Designing a minibinder against a DnaJ-like heat shock protein

The target is a DnaJ-like heat shock protein from an unclassified Synechococcus, possibly a single domain of it.

Target sequence: MYAPIDRMIGEVINPFPAQFKALSADPYDDELMEAFCSYLETSSRKMERVKTLFQSLPTPASARGFGLSVYHCLSEVEDALAELERYTMGYVDNYLHDGREMLREAKQRRKRLQDERRRLDIL

Starting binder sequence: MSRIERLIRKLFSDESEEEIEFIIEAFEDALRSGGSEDEALAAIEVYKKLMDERGGDRSAERLRRR

Predicted complex (target, then binder):
């Protein structure tokens, strides 16, 4: 249930640890920062499309609670991307910290959702 | 070709093939999870309308940034 949505969430969030490591190692690399900004813009657009698609999908009543958790995960990722974008505009370290924390929370929620989805999809 | 796939390819013909395939996969996955085909066909029409409304606004905003 929602396997294509979950795959897209993973595609957006999984590259971030390597990107954060690279930025920490070389914070003055303009090409690295430009690539990061480009990734944020592309990913924000993708998450908006994915969230709208998710809201349009027919959902059985028995999955309403699971669907709400998926929506929360999508929203957490969107909020994280927005916070990271704010960091790129003004280099305020709090935005970077907060954006990374939101991604960590989204990743944890996603892991719980993947476990619950396996139980629902065994049928 | 399923009715779901035919409708999505018709309505989203100006999207990339990658995006079209993702939309098809998402609706067909929802059907396997217990949805009705008639409900899905109607939802695809609503989704197209929402995308046209939201995509236009967000595209204009992003173009103004860079």

All structures here are computed, and so is every verdict on whether a change strengthens binding, weakens it or leaves it alone.

What happens when the starting binder, our first baseline, receives p.Phe22Met, p.Ala40Ser and p.Arg54Met? The design is predicted to impair binding greatly. In the baseline, Phe22 rests against target Pro4, Met8, Val50 and Leu53, Arg54 hydrogen-bonds to target Thr52 and Gln55, and Ala40 grazes target Pro58. Methionine supplies neither a ring nor arginine's hydrogen-bond donors, but with no reliable placement for this design, the cause stays open.

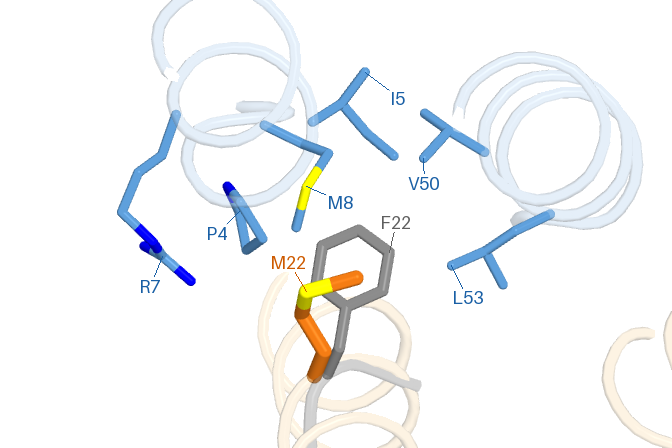
Substitution p.Phe22Met, overlaid on the baseline pose near target Pro4, Met8, Val50 and Leu53, with the old side chain gray, the new one orange and target residues blue. These views use one predicted model apiece and draw its polar contacts as dashes; some don't hold up in repeat predictions, and the text doesn't count them.

How does the binder fare with p.Glu15Asp, p.Glu25Pro and p.Phe27Leu? A large loss of binding is predicted, again without a trustworthy pose. The binder's Glu15 and Glu25 originally form salt bridges with target Arg49 and Arg7, while its Phe27 covers target Leu53, Leu57 and Pro58. Proline removes a charge and may distort the binder's second helix, and the other substitutions shorten a reach or shrink a surface.

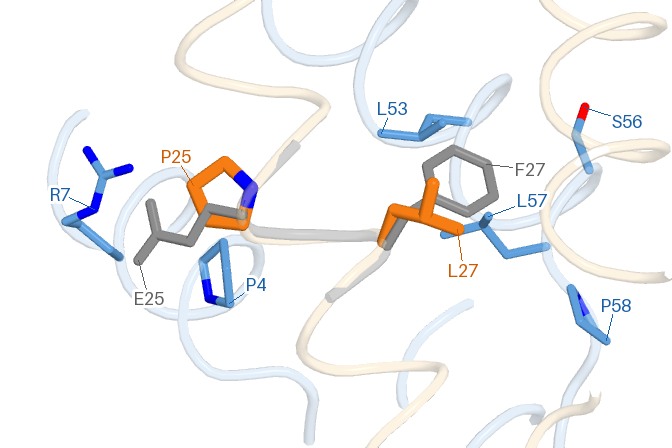
Substitutions p.Phe27Leu and p.Glu25Pro near target Pro4, Arg7, Leu53, Leu57 and Pro58.

What about p.Glu15Asp paired with p.Phe22Ser? This pair is predicted to impair binding severely. The shorter Asp15 loses the bridge to target Arg49. Ser22 finds a hydrogen bond to target Arg7 but abandons the ring's hydrophobic contacts, probably a poor trade. The binder's Asp29 also lets go of the target backbone at Tyr2 and Ala3.

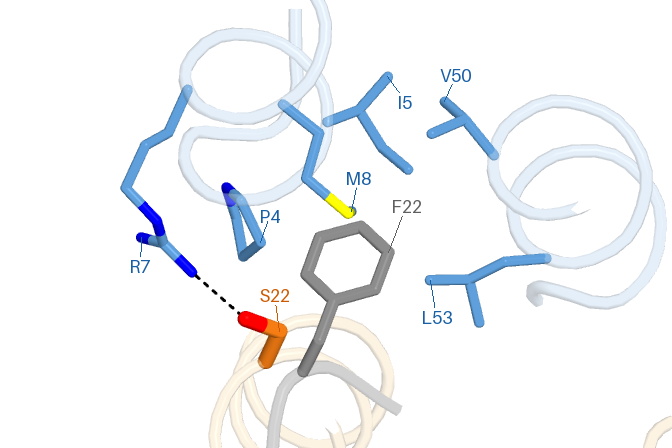
Substitution p.Phe22Ser among target Pro4, Arg7, Met8, Val50 and Leu53.

And if p.Phe22Ser comes with p.Ser33Ala and p.Leu50Gln? Predicted binding again falls steeply. Ser22 bonds to target Arg7 and keeps only Met8 of the ring's partners. Binder residue 33 shifts from target Met1 to Pro60, and Gln50 hydrogen-bonds to target Ser56, which leucine only brushed. New polar contacts apparently cannot replace the lost hydrophobic packing and Asp29's backbone bonds, which vanish here too.

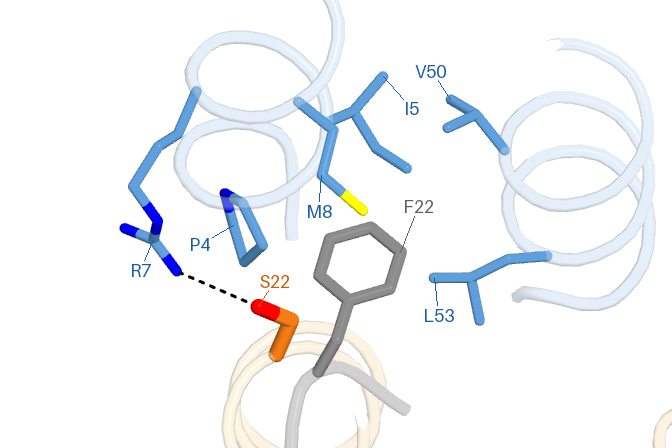
Substitution p.Phe22Ser beside target Pro4, Arg7, Met8, Val50 and Leu53.

What do p.Glu25Val, p.Asp29Asn and p.Arg65Gln do together? They are predicted to impair binding greatly, and no dependable pose emerges. Each removes a binder charge: Glu25 pairs with target Arg7, Asp29 accepts hydrogen bonds from the target backbone, and Arg65 pairs with target Glu85. Their separate costs cannot be told apart.

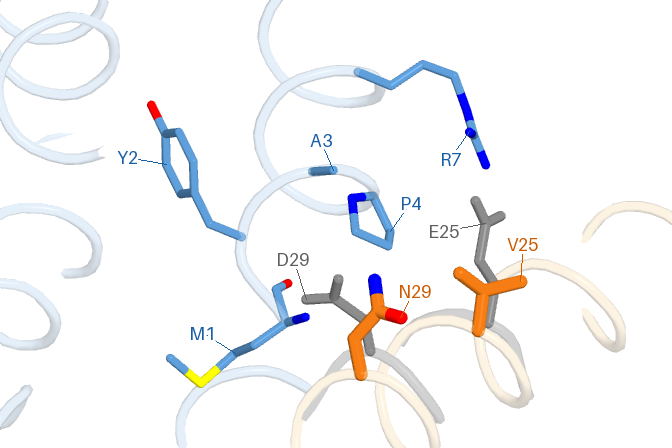
Substitutions p.Asp29Asn and p.Glu25Val near target Tyr2, Ala3, Pro4 and Arg7.

What follows from p.Val46Lys and p.Gly56Leu? The design is predicted to improve binding and becomes the baseline. Neither original residue touches the target steadily. Now Leu56, in a binder loop, lies against target Glu48 and Arg49, whose side chains offer carbon stems to a nonpolar neighbor. Lys46 just reaches target Gln55, and the binder's Leu50 settles against target Thr52. The broader contact surface plausibly explains the gain, though the two substitutions are not tested apart.

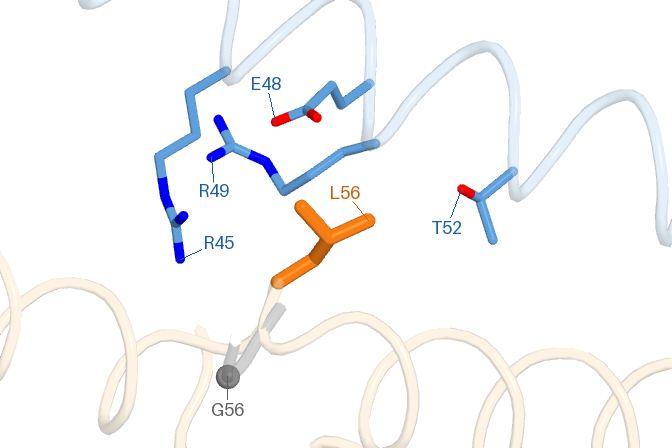
Substitution p.Gly56Leu near target Arg45, Glu48, Arg49 and Thr52.

How does this baseline respond to p.Glu19Gln and p.Glu25Gln? The prediction is a sharp drop in binding. Gln19 loses the salt bridge with target Arg49, and Gln25 still touches target Pro4 but no longer pairs with Arg7. Because glutamine is nearly the shape of glutamate, the result suggests that negative charge matters at one or both binder positions.

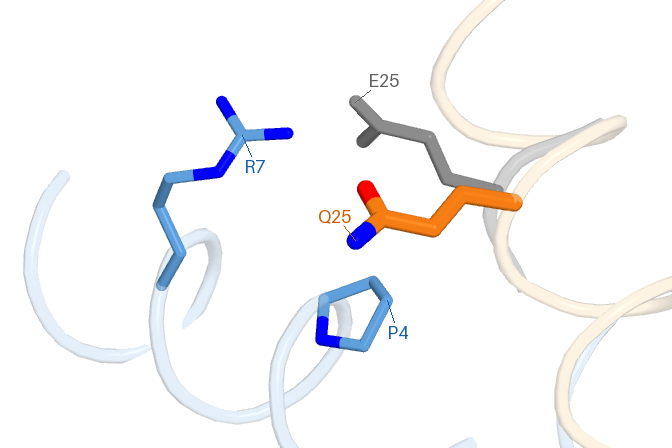
Substitution p.Glu25Gln beside target Pro4 and Arg7.

What is the effect of p.Ala26Ile with p.Asp29Glu? The combination is predicted to impair binding. Ile26 adds target Pro4 and Ile5 to alanine's partners, Leu53 and Leu57. However, Glu29 merely leans on target Tyr2 instead of bonding to its backbone, and the binder's Phe22, Ala30 and Ser33 each lose a contact. The two larger side chains may nudge the helix out of position.

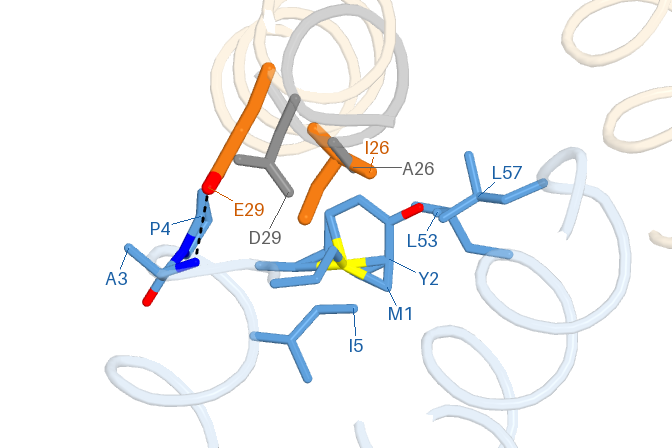
Substitutions p.Ala26Ile and p.Asp29Glu near target Tyr2, Pro4, Ile5, Leu53 and Leu57.

Where do p.Phe22Leu and p.Leu56Phe lead? They lead to weaker predicted binding. Leu22 retains only target Met8 from the ring's hydrophobic patch, and Phe56 makes no lasting contact where leucine met target Glu48 and Arg49. Both binder positions stay hydrophobic, so shape and size seem to count as well.

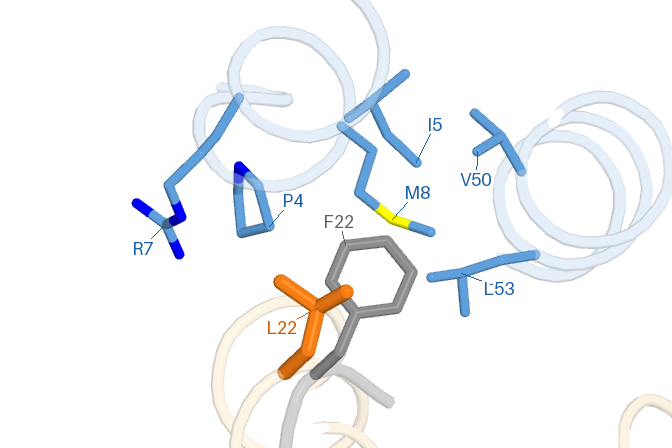
Substitution p.Phe22Leu among target Pro4, Met8, Val50 and Leu53.

What comes of p.Glu25Arg, p.Phe27Trp and p.Asp29Tyr? Together they are predicted to impair binding markedly. Trp27 keeps target Leu53, Leu57 and Pro58 and adds Ser56. Yet Arg25 loses touch with the target, perhaps repelled by its former salt-bridge partner Arg7, and Tyr29 only skims target Tyr2, without the backbone bond. One residue's extra contact says little about the whole design.

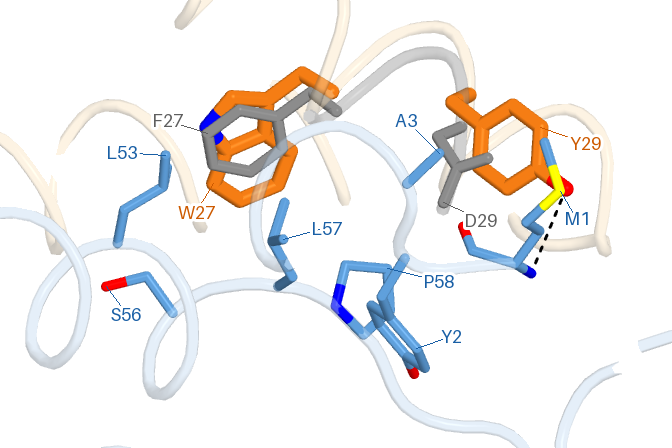
Substitutions p.Phe27Trp and p.Asp29Tyr near target Tyr2, Leu53, Ser56, Leu57 and Pro58.

How do p.Ala26Thr, p.Arg32Ala and p.Gly35Ala play out? This set is predicted to improve binding, and all three substitutions join the baseline. Thr26 keeps target Leu53 and Leu57 and reaches Ile5 with less bulk than isoleucine. Ala35 brings a methyl group against target Pro58 as the binder's Ala30 leaves it, and Lys46 gains target Ser56. Binder position 32 makes no steady contact before or after. Small additions against nonpolar surface may be what helps, but no single substitution can be credited.

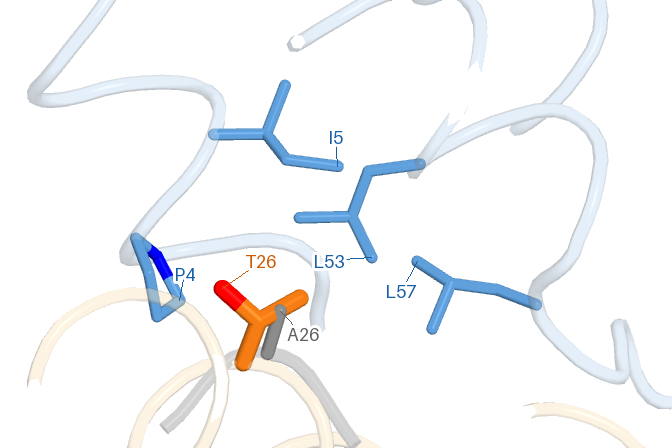
Substitution p.Ala26Thr near target Pro4, Ile5, Leu53 and Leu57.

What changes with p.Ser33Ala and p.Ala43Gly? Binding is predicted to weaken. Ala33 gives up serine's contact with target Met1 and scarcely reaches Pro60. Binder residue 43 stays marginal, brushing target Ser56 and Leu57 instead of Ser56 and Pro58. These small shifts explain little, although glycine could destabilize the binder's third helix.

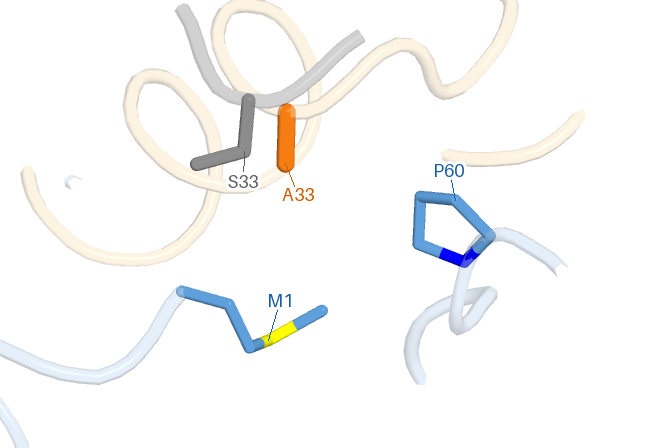
Substitution p.Ser33Ala with target Met1 and Pro60.

What results from p.Lys48Tyr, p.Met51Leu and p.Arg54Lys? The design is predicted to impair binding heavily and cannot be placed with confidence. In the baseline, Lys48 has no steady target partner, Met51 lies along target Arg49 and Thr52, and Arg54 bonds to target Thr52 and Gln55. Branched leucine might fit less well than flexible methionine, but there are no new contacts to confirm it.

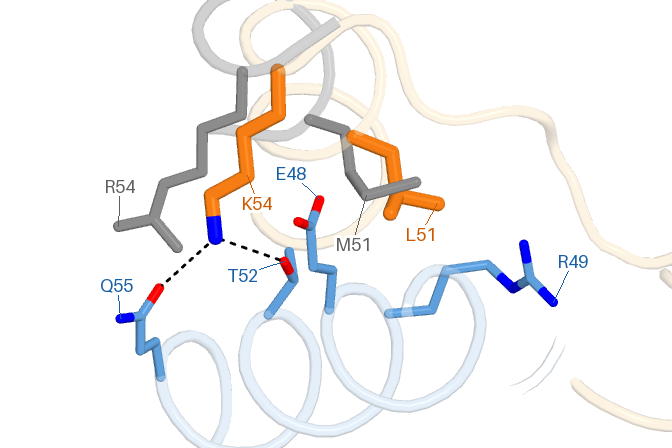
Substitutions p.Arg54Lys and p.Met51Leu near target Glu48, Arg49, Thr52 and Gln55.

And when p.Arg54Lys accompanies p.Asp29Leu and p.Glu39Asp? Predicted binding is about unchanged, and the baseline stays. Lys54 keeps the hydrogen bond to target Thr52 but not Gln55. Leu29 loses the backbone bonds while still resting on target Met1 and Pro4, and Asp39 draws back from target Pro58. Leucine's nonpolar packing may compensate. Lysine at binder position 54 is tolerable here, so it is unlikely to explain the previous result alone.

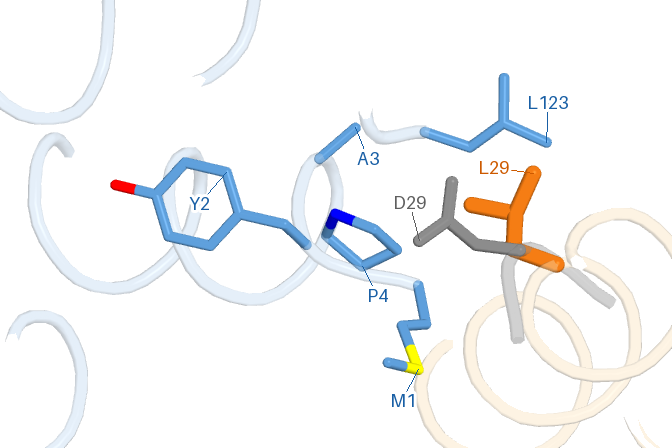
Substitution p.Asp29Leu near target Met1, Tyr2, Ala3 and Pro4.

What do p.Phe22Ala and p.Asp29Ala bring? The pair is predicted to impair binding. Ala22 only grazes target Arg7 and Met8, vacating the hydrophobic patch. Ala29 keeps target Met1 but loses Pro4 and the backbone bonds. A methyl group is probably too small to do the work of the ring or of the aspartate.

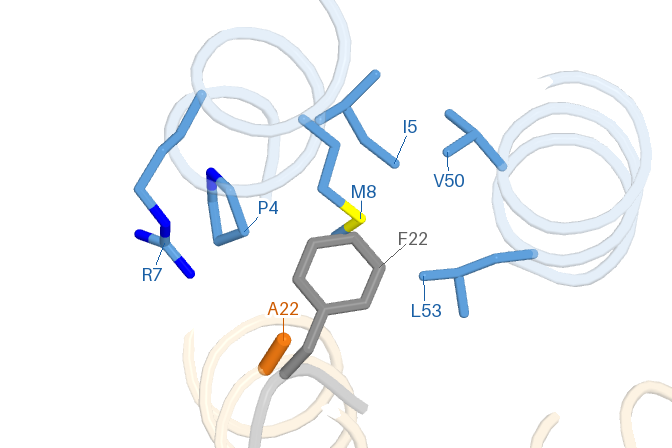
Substitution p.Phe22Ala among target Pro4, Arg7, Met8, Val50 and Leu53.

How do p.Glu19Lys, p.Glu39Ala and p.Arg64Glu affect the design? A major loss of binding is predicted. Glu19 only lightly touches target Arg49 in this baseline, but Lys19 puts a like charge beside it. Ala39 loses most of the contact with target Pro58. Glu64 removes the binder's like-charge pairing with target Arg45 without forming a salt bridge. The new repulsion and thinner packing may outweigh that relief.

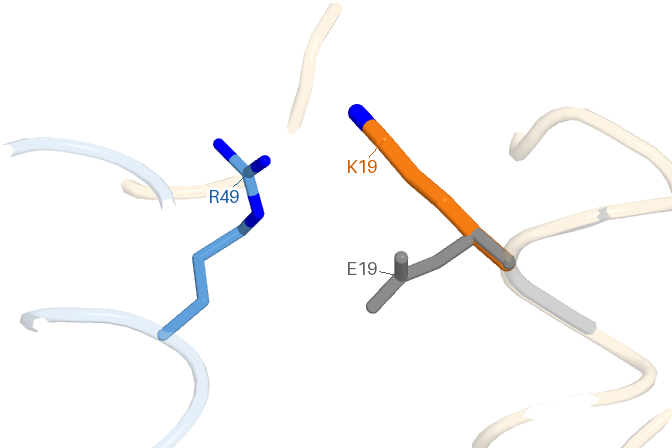
Substitution p.Glu19Lys beside target Arg49.

What happens with p.Phe27Ile, p.Leu50Thr and p.Arg54Leu? They are predicted to impair binding substantially. Ile27 loses target Leu53 and hardly reaches Leu57. Thr50 preserves the contact with target Thr52, but Leu54 cannot hydrogen-bond to Thr52 or Gln55 and moves against target Glu48. A salt bridge gained between binder Arg58 and target Glu48 apparently does not offset these losses.

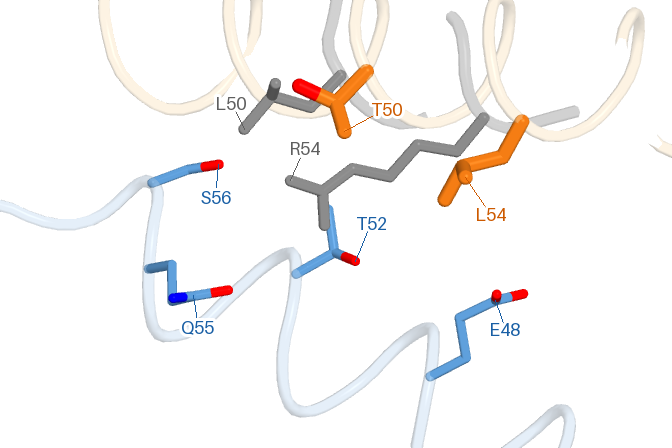
Substitutions p.Arg54Leu and p.Leu50Thr near target Glu48, Thr52, Gln55 and Ser56.

The best design overall carries p.Ala26Thr, p.Arg32Ala, p.Gly35Ala, p.Val46Lys and p.Gly56Leu. It is predicted to bind better than the starting binder, with a confidently modelled interface.

Final binder sequence: MSRIERLIRKLFSDESEEEIEFIIETFEDALASGASEDEALAAIEKYKKLMDERGLDRSAERLRRR

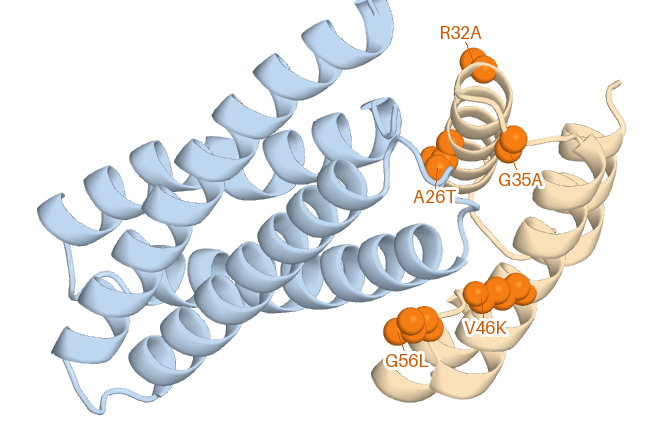
The final complex, with the target pale blue, the binder pale orange and side chains that differ from the start as orange spheres.

Since substitutions always come in groups, the lessons for individual positions are inferences. The predictions favor a hydrophobic core on the binder's second helix: Phe22 against target Pro4, Met8, Val50 and Leu53, and Phe27 against target Leu53 and Leu57. Every design replacing either ring fares worse. Around them, modest side chains seem to suit, with Thr26 reaching target Ile5 and Ala35 meeting target Pro58. Further along the binder, Tyr47, Leu50 and Met51 cover the area around target Thr52, Lys46 meets target Gln55 and Ser56, and Leu56 lies against target Glu48 and Arg49.

For polar contacts, the predictions favor binder Glu25 opposite target Arg7, an acidic residue at binder position 19 near target Arg49, and a long hydrogen-bond donor, arginine or possibly lysine, at binder position 54 facing target Thr52. Binder position 29 suits an aspartate that bonds to the target backbone, though leucine is tolerated in one combination. They argue against shrinking the two rings, placing positive charge by target Arg7 or Arg49, putting proline or glycine into the contacting helices, and adding bulk that gains one contact at the expense of its neighbors.